Interviewer: The target is a bacterial protein annotated as containing a trigger factor ribosome-binding domain, and the binder is a nanobody.

Target sequence: MIDIEFKLNGRKVRPNDIANELERAMLKQVQDNIAEKLRGIRDPETGEAPKVTVKGRGLNDLSFEVSGSEALVAEVKRRLS

Starting nanobody: QVQLVESGGGLVQPGRSLRLSCAASGYTISGNISAWYRQAPGKQRELVASIFTDGGAAYADSVKGRFTISRDNGKNTVYLQMNSLKPEDTAVYYCNVNFGKYWGQGTQVTVSS

Predicted structure:
């Protein structure tokens, strides 16, 4: 299972904790879209699924951070582009 | 290169309808989340509607029941149908694809009597 974490304005958040219905639905869809695009991927050096951190000030300012081998990072960036 | 081009804005009277289009080139919108934002003078840009990869949609409370977001994958285009327009809907409307990654230039919608 892919581990996806959100940090908005430097604070760790979960989609279910967001009160605004539209923003919550959007973050849930971001989470699902990332999971779909990264399905099956494993770090060729460790065999582990990627850990992805989604960062930003808001929904119109999201970027992605992934940890792992250079090969994993490159493939994740390719799939999420 | 990716381009998103909005069209369909204009000046209309309250109660009328407009349909905005966002035609994408250089990027396939199917498989990606698309959204419409708007920005009124002196205000922050706000999320209005989003359409998801499975075709589901979500809306801001202020437009629920009046606006409909849709997508035509064959034309690589996202739409916003805006019915029962109010002066409060006056704004520049922006198309966005892929979580804020790609933006159009905006199209002006003015609702005034």
């Amino acid at each position: 299972m892919i581990d996806i974490e959100f940090k908005l304005n430097g604070r760790k958040v979960r989609p279910n904790d967001i009160a605004n219905e539209l923003e919550r639905a959007m973050l849930k869809q971001v989470q699902d879209n990332i999971a779909e695009k990264l399905r099956g991927i494993r770090d060729p050096e460790t065999g582990e699924a990627p850990k992805v951190t989604v960062k930003g000030r808001g929904l119109n300012d999201l970027s992605f951070e992934v940890s792992g081998s250079e090969a994993l990072v490159a493939e994740v960036k390719r799939r999420l582009s | 290169q990716v381009q998103l081009v909005e069209s369909g804005g204009g000046l209309v009277q309250p109660g009328r309808s407009l349909r905005l289009s966002c035609a994408a080139s250089g990027y396939t919108i199917s498989g990606n989340i698309s959204a419409w934002y708007r920005q009124a003078p002196g205000k922050q840009r706000e999320l209005v509607a989003s359409i998801f990869t499975d075709g589901g949609a979500a809306y801001a409370d202020s437009v629920k029941g009046r606006f409909t977001i849709s997508r035509d994958n064959g034309k690589n285009t996202v739409y916003l149908q805006m019915n029962s327009l109010k002066p409060e809907d006056t704004a520049v409307y922006y198309c966005n694809v892929n979580f804020g990654k790609y933006w159009g230039q905006g199209t002006q919608v003015t609702v005034s009597s």

What is the site like?

Designer: It spans a helix, from target E21 to K37, and a loop around target N60 and L62. Numbering the nanobody sequentially, its I33, F52 and F99 cover the helix, while its framework Y37 and W103 meet the loop. Nothing here is measured: the structures and outcomes all come from computation.

Interviewer: If we introduce F99L in the nanobody, should we expect improvement?

Designer: No, expect a decline. F99, in CDR3, rests against target V30, N33 and L62, and with leucine the complex cannot be placed reliably. The smaller side chain may underfill this largely hydrophobic patch.

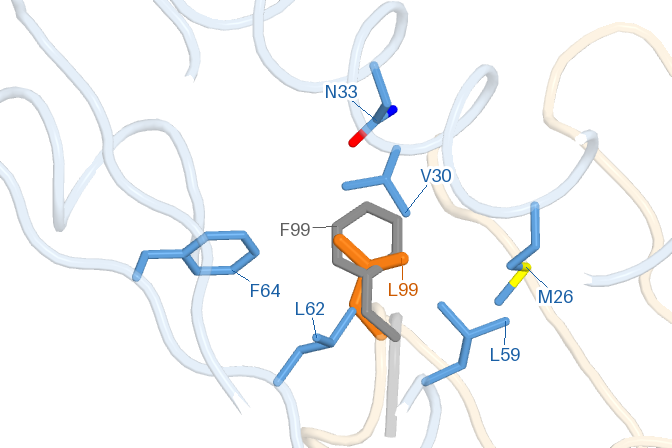
F99L near target V30, N33 and L62, with the old side chain gray, the new one orange and target residues blue. Only one of the repeated predictions is pictured each time, with dashes for its possible hydrogen bonds; a bond that most other predictions lack is treated as absent in the text.

Interviewer: Does G31T/I33L weaken binding?

Designer: Yes, it is predicted to. In CDR1, the G31 backbone hydrogen-bonds to target N33, and I33 covers target M26, Q29 and V30. The mutant's pose is too uncertain to implicate either replacement.

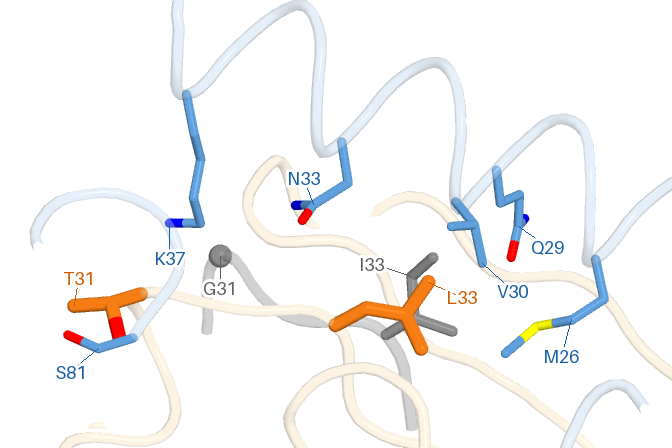
G31T/I33L near target M26, Q29, V30 and N33.

Interviewer: Is the A58T/N98V mutant stronger or weaker?

Designer: Weaker, in the prediction. A58 in CDR2 grazes target L22 and A25, and N98 in CDR3 grazes target K37, L80 and S81. Both become branched residues, but no dependable pose emerges to explain the loss.

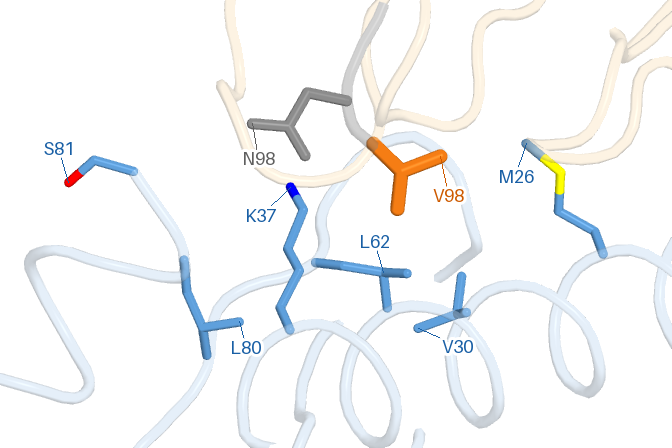
N98V near target K37, L80 and S81.

Interviewer: Describe how K101S binds.

Designer: More tightly, by prediction, so it becomes the working design. K101 in CDR3 only brushes target S81, and serine makes no lasting contact. Elsewhere, nanobody Y27 settles against target S81, and N98 hydrogen-bonds to target K37 and the L80 backbone, though nanobody Y37 leaves target N60. Removing the lysine perhaps lets its neighbors seat better.

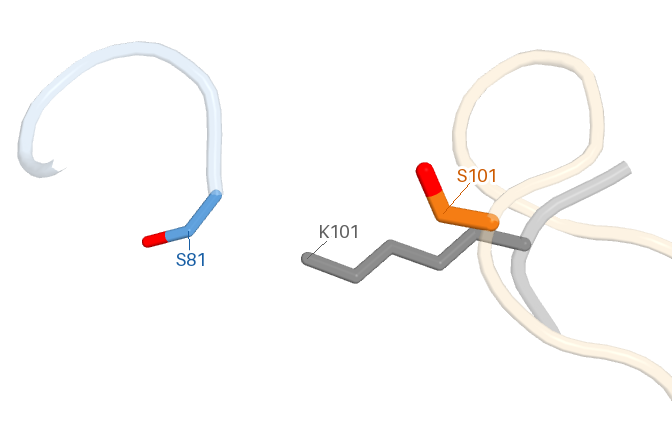
K101S near target S81.

Interviewer: Rate F52G/G100L: helps, hurts, or neutral?

Designer: It helps greatly in the model, and is carried forward. CDR2 gives up the ring lying on target A25, M26 and Q29, while nanobody S50 and the G56 backbone gain hydrogen bonds to that Q29. In CDR3, leucine reaches target N60, D61 and L62, which glycine did not, and nanobody Y37 returns to target N60. Clearing room at the helix and filling space at the loop could both contribute.

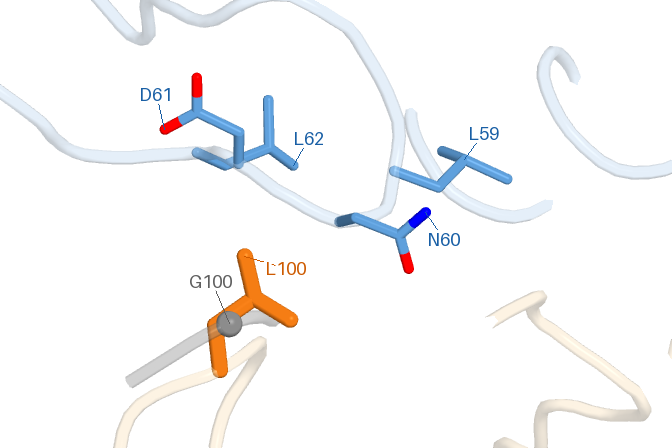
G100L near target N60, D61 and L62.

Interviewer: Should we expect improvement from I51R/G52N?

Designer: No, expect a steep decline. Arginine, like isoleucine, only skims target Q29. Asparagine presses against that glutamine, which loses its bond to nanobody G56, and L100 leaves target L62. Crowding is plausible, but the arginine could also matter.

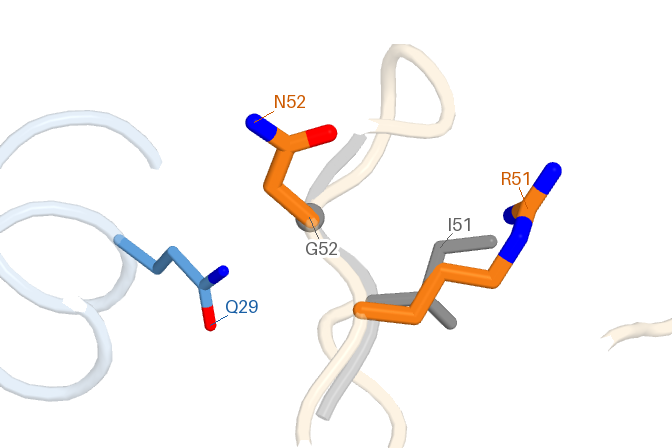
I51R/G52N near target Q29.

Interviewer: Does I33P/G52F weaken binding?

Designer: Yes, predicted binding falls sharply. The restored ring meets target A25 and Q29, but proline keeps only Q29 of the isoleucine's partners, losing target M26, V30 and N33. Nanobody G31 also loses its backbone bond to target N33, suggesting a dislodged CDR1.

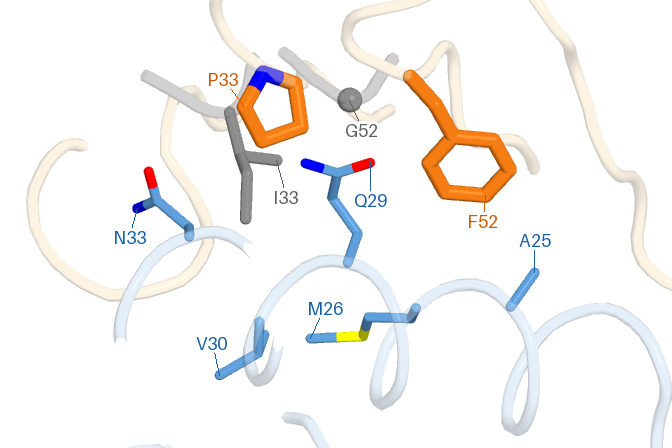
I33P/G52F near target A25, M26, Q29, V30 and N33.

Interviewer: Is Y27V stronger or weaker than the working design?

Designer: Neither; it is modelled as equivalent and is not kept. The CDR1 tyrosine lies against target S81 and hydrogen-bonds to its backbone. Valine does neither, so this contact seems dispensable.

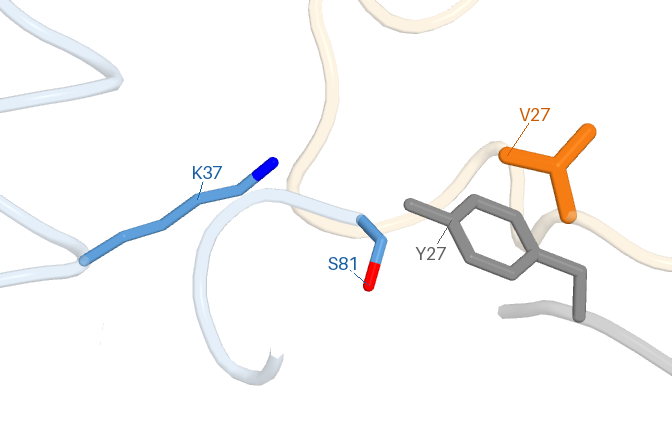
Y27V near target K37 and S81.

Interviewer: Describe how G56P/Y102W binds.

Designer: More weakly, the model says. Proline, which has no backbone NH and restricts the turn in CDR2, loses the glycine's bond to target Q29. In CDR3, tryptophan loses the tyrosine's faint touch on target S81. Either could be responsible.

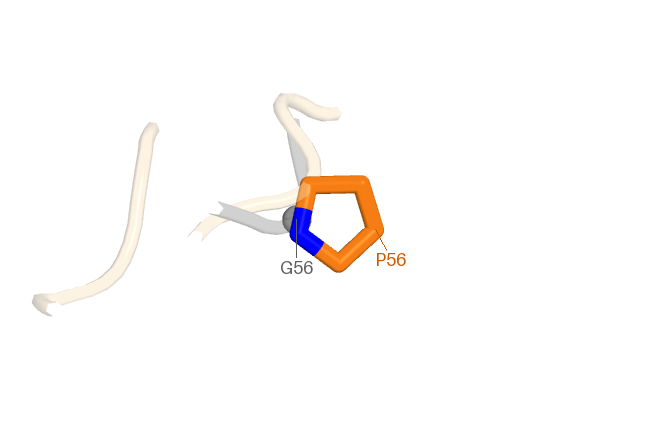
G56P, with no target residue close enough to draw.

Interviewer: How would you rate S50M/F99M?

Designer: It is predicted to hurt. M50 spreads over target A25, M26 and Q29 but cannot supply the serine's hydrogen bond, and nanobody G56 loses its bond too. M99 trades target I34 for M26 and L62 while keeping V30. Added hydrophobic contact apparently does not cover the losses.

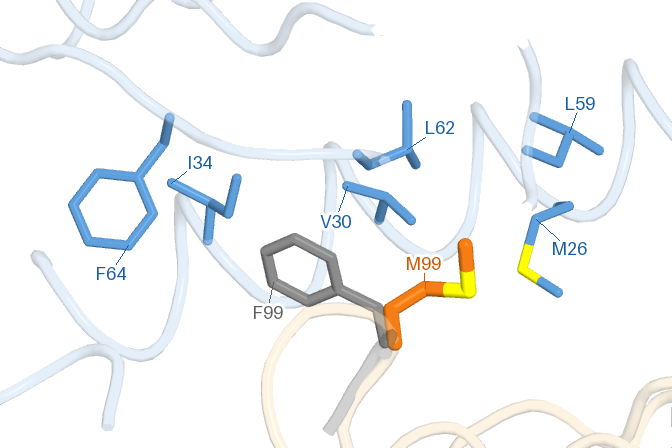
F99M near target M26, V30, I34 and L62.

Interviewer: Should T53S/Y102I improve the binder?

Designer: No, expect a decline. T53 in CDR2 grazes target N33 and E36, serine only N33, and I102 holds no contact. Nanobody Y27 leaves target S81, and framework R45 loses a backbone bond to target N60. Y27V tolerates similar losses, so the cause is unclear.

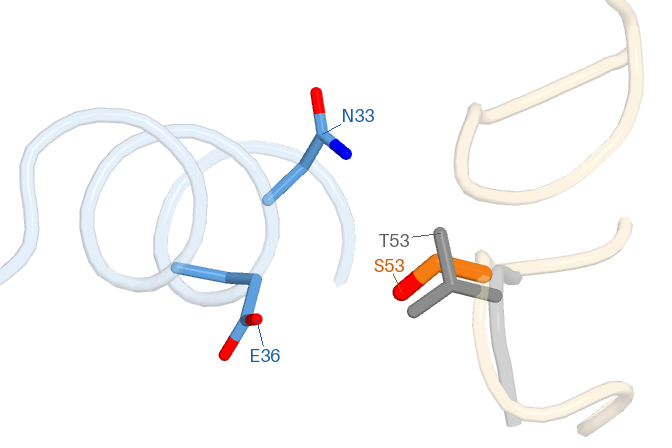
T53S near target N33 and E36.

Interviewer: Does I51K/N98L weaken binding?

Designer: No, predicted binding looks unaffected, and the working design stays. Position 51 remains marginal to target Q29. Leucine gives up the asparagine's bonds to target K37 and L80 but meets target V30, while nanobody F99 shifts toward target V54, L62 and S63. Hydrophobic contact may offset the lost bonds.

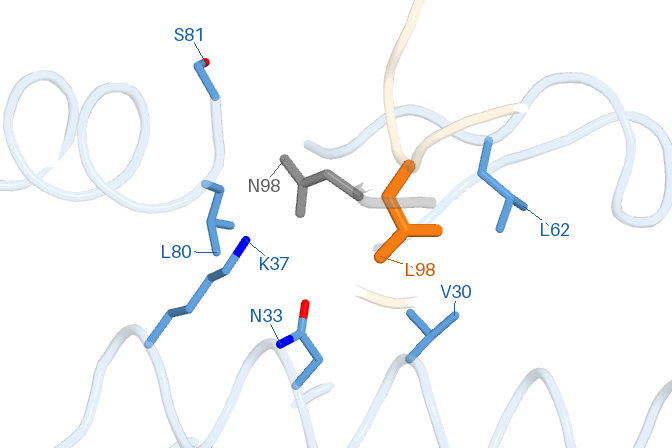
N98L near target V30, K37 and L80.

Interviewer: Is G31Y/Y102F stronger or weaker?

Designer: Weaker, as computed. Y31 retains the backbone bond to target N33, and F102 loses only a glancing contact with target S81. The contacts do not explain this one.

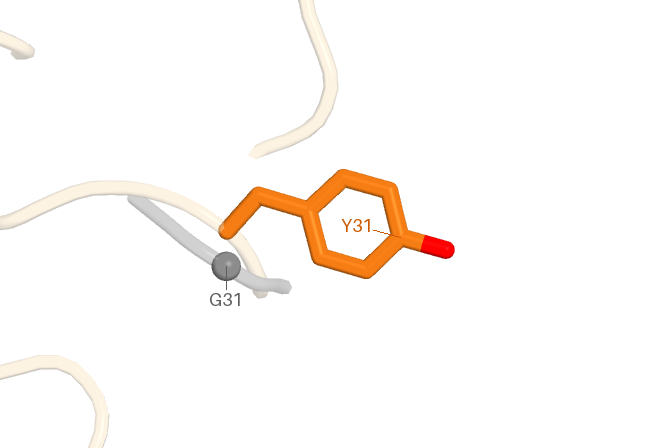
G31Y, with no target residue close enough to draw.

Interviewer: Describe how Y59W binds.

Designer: More weakly than the working design, by prediction. Both rings, at the end of CDR2, just reach target L22, so the contacts offer no reason.

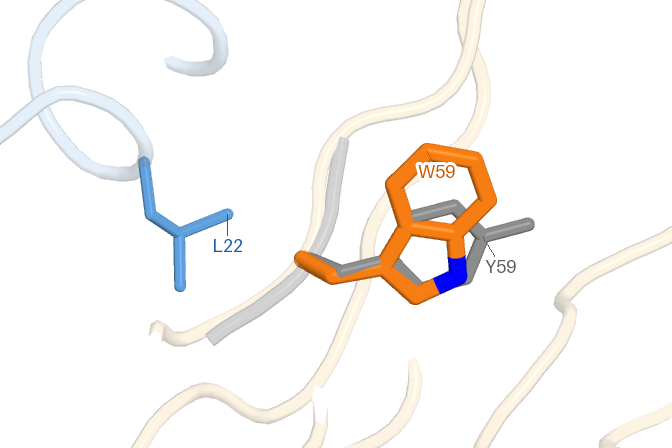
Y59W near target L22.

Interviewer: Y27V/Y102R: helps, hurts, or neutral?

Designer: It helps in the model and becomes the working design. Neither new residue holds a target contact, but CDR3 rearranges. Nanobody S101 meets target D61 and bonds backbone to backbone with target L62, which nanobody F99 now touches in place of L100. Since Y27V alone is neutral, the arginine probably drives the gain indirectly, at least alongside valine.

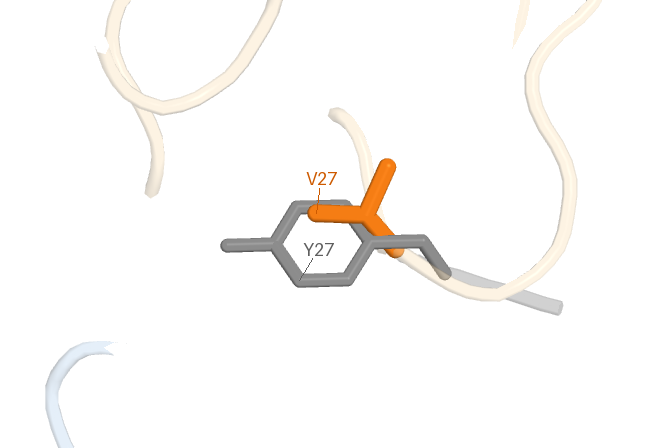
Y27V, with the old binder laid onto the new pose and no target residue close enough to draw.

Interviewer: Should we expect improvement from G52P/T53N?

Designer: No, expect no meaningful change, so it is not kept. Compact proline leans on target Q29, perhaps offsetting that residue's lost bond to nanobody G56. Asparagine drops the threonine's light contacts with target N33 and E36.

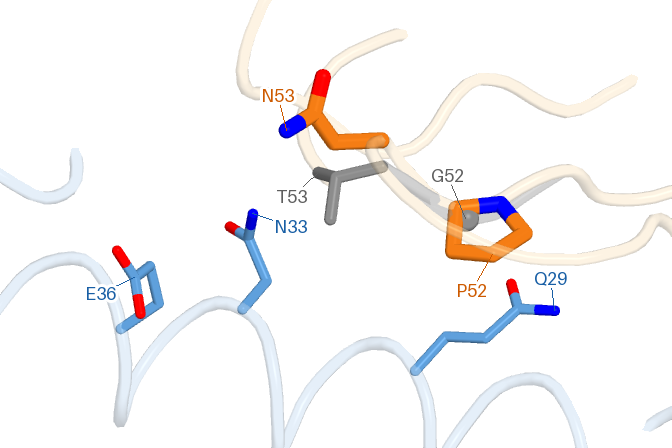
G52P/T53N near target Q29, N33 and E36.

Interviewer: Does N32Q/F99V weaken binding?

Designer: Yes, severely in the prediction. Glutamine preserves the CDR1 bond to target K37. Valine touches target M26 and L62 but loses V30 and I34, and nanobody S101 loses its backbone pairing with target L62. I suspect the missing ring, though this pair cannot prove it.

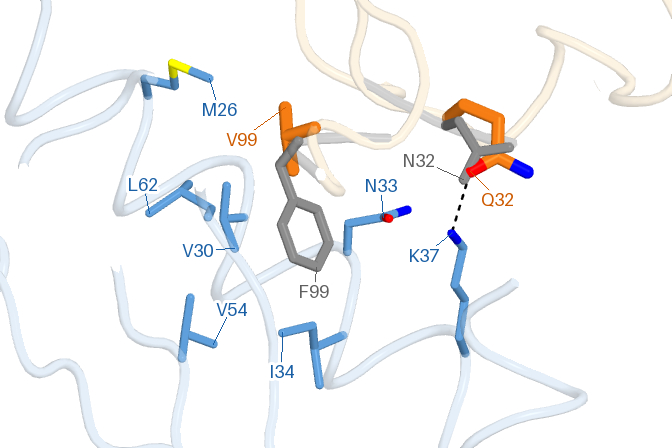
N32Q/F99V near target V30, I34, K37 and L62.

Interviewer: Is L100I/S101R stronger or weaker?

Designer: Weaker, as modelled. Isoleucine keeps the leucine's contact with target F64, and arginine gains a salt bridge to target D61. However, the bonds from nanobody S101 and R45 to target N60 disappear. As with the original lysine, a long side chain may suit position 101 poorly.

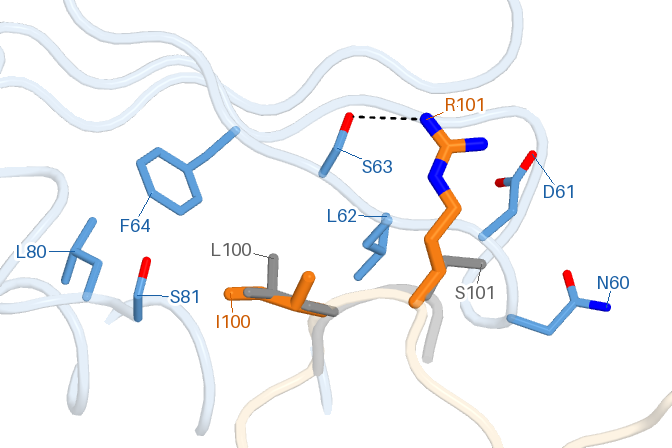
L100I/S101R near target N60, D61, L62 and F64.

Interviewer: Describe how G52Y/F99D binds.

Designer: Far more weakly, by prediction, with no trustworthy pose. Tyrosine adds bulk beside target Q29, and aspartate puts a charge where the ring meets target V30, I34 and L62. Either could be disruptive.

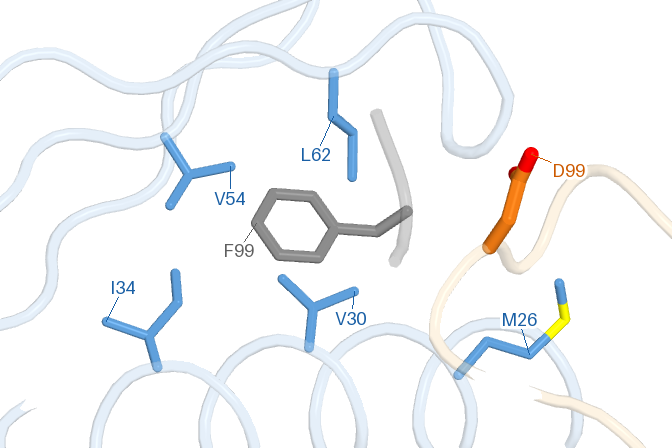
F99D near target V30, I34 and L62.

Interviewer: Which design comes out best overall?

Designer: The one carrying Y27V/F52G/G100L/K101S/Y102R. It has a confidently modelled interface and is predicted to bind far better than the start.

Final sequence: QVQLVESGGGLVQPGRSLRLSCAASGVTISGNISAWYRQAPGKQRELVASIGTDGGAAYADSVKGRFTISRDNGKNTVYLQMNSLKPEDTAVYYCNVNFLSRWGQGTQVTVSS

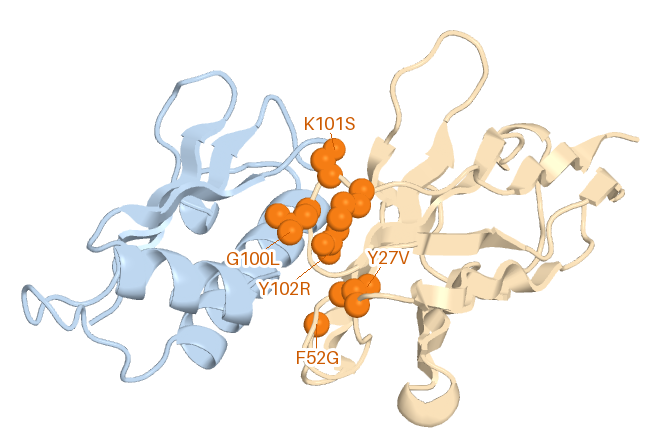
The final complex, with the target pale blue, the binder pale orange and side chains that differ from the start as orange spheres.

Interviewer: What does this target want from a binder?

Designer: The predictions favor hydrophobic cover for the helix: nanobody I33 over target M26 and V30, and an aromatic F99 between target V30, I34 and L62. They favor a compact residue at nanobody position 52, with S50 and G56 hydrogen-bonding to target Q29. The nanobody's G31 and N32 supply bonds to target N33 and K37, and its K64 pairs with target E21.

Around the target's loop, they favor nanobody L100 against target F64, a small S101 pairing with the target backbone, and R102 alongside, with framework Y37, R45 and W103 holding target N60. They disfavor replacing the F99 ring and, less certainly because those replacements come in pairs, bulk at nanobody 52, proline at 33 or 56, and long basic side chains at 101.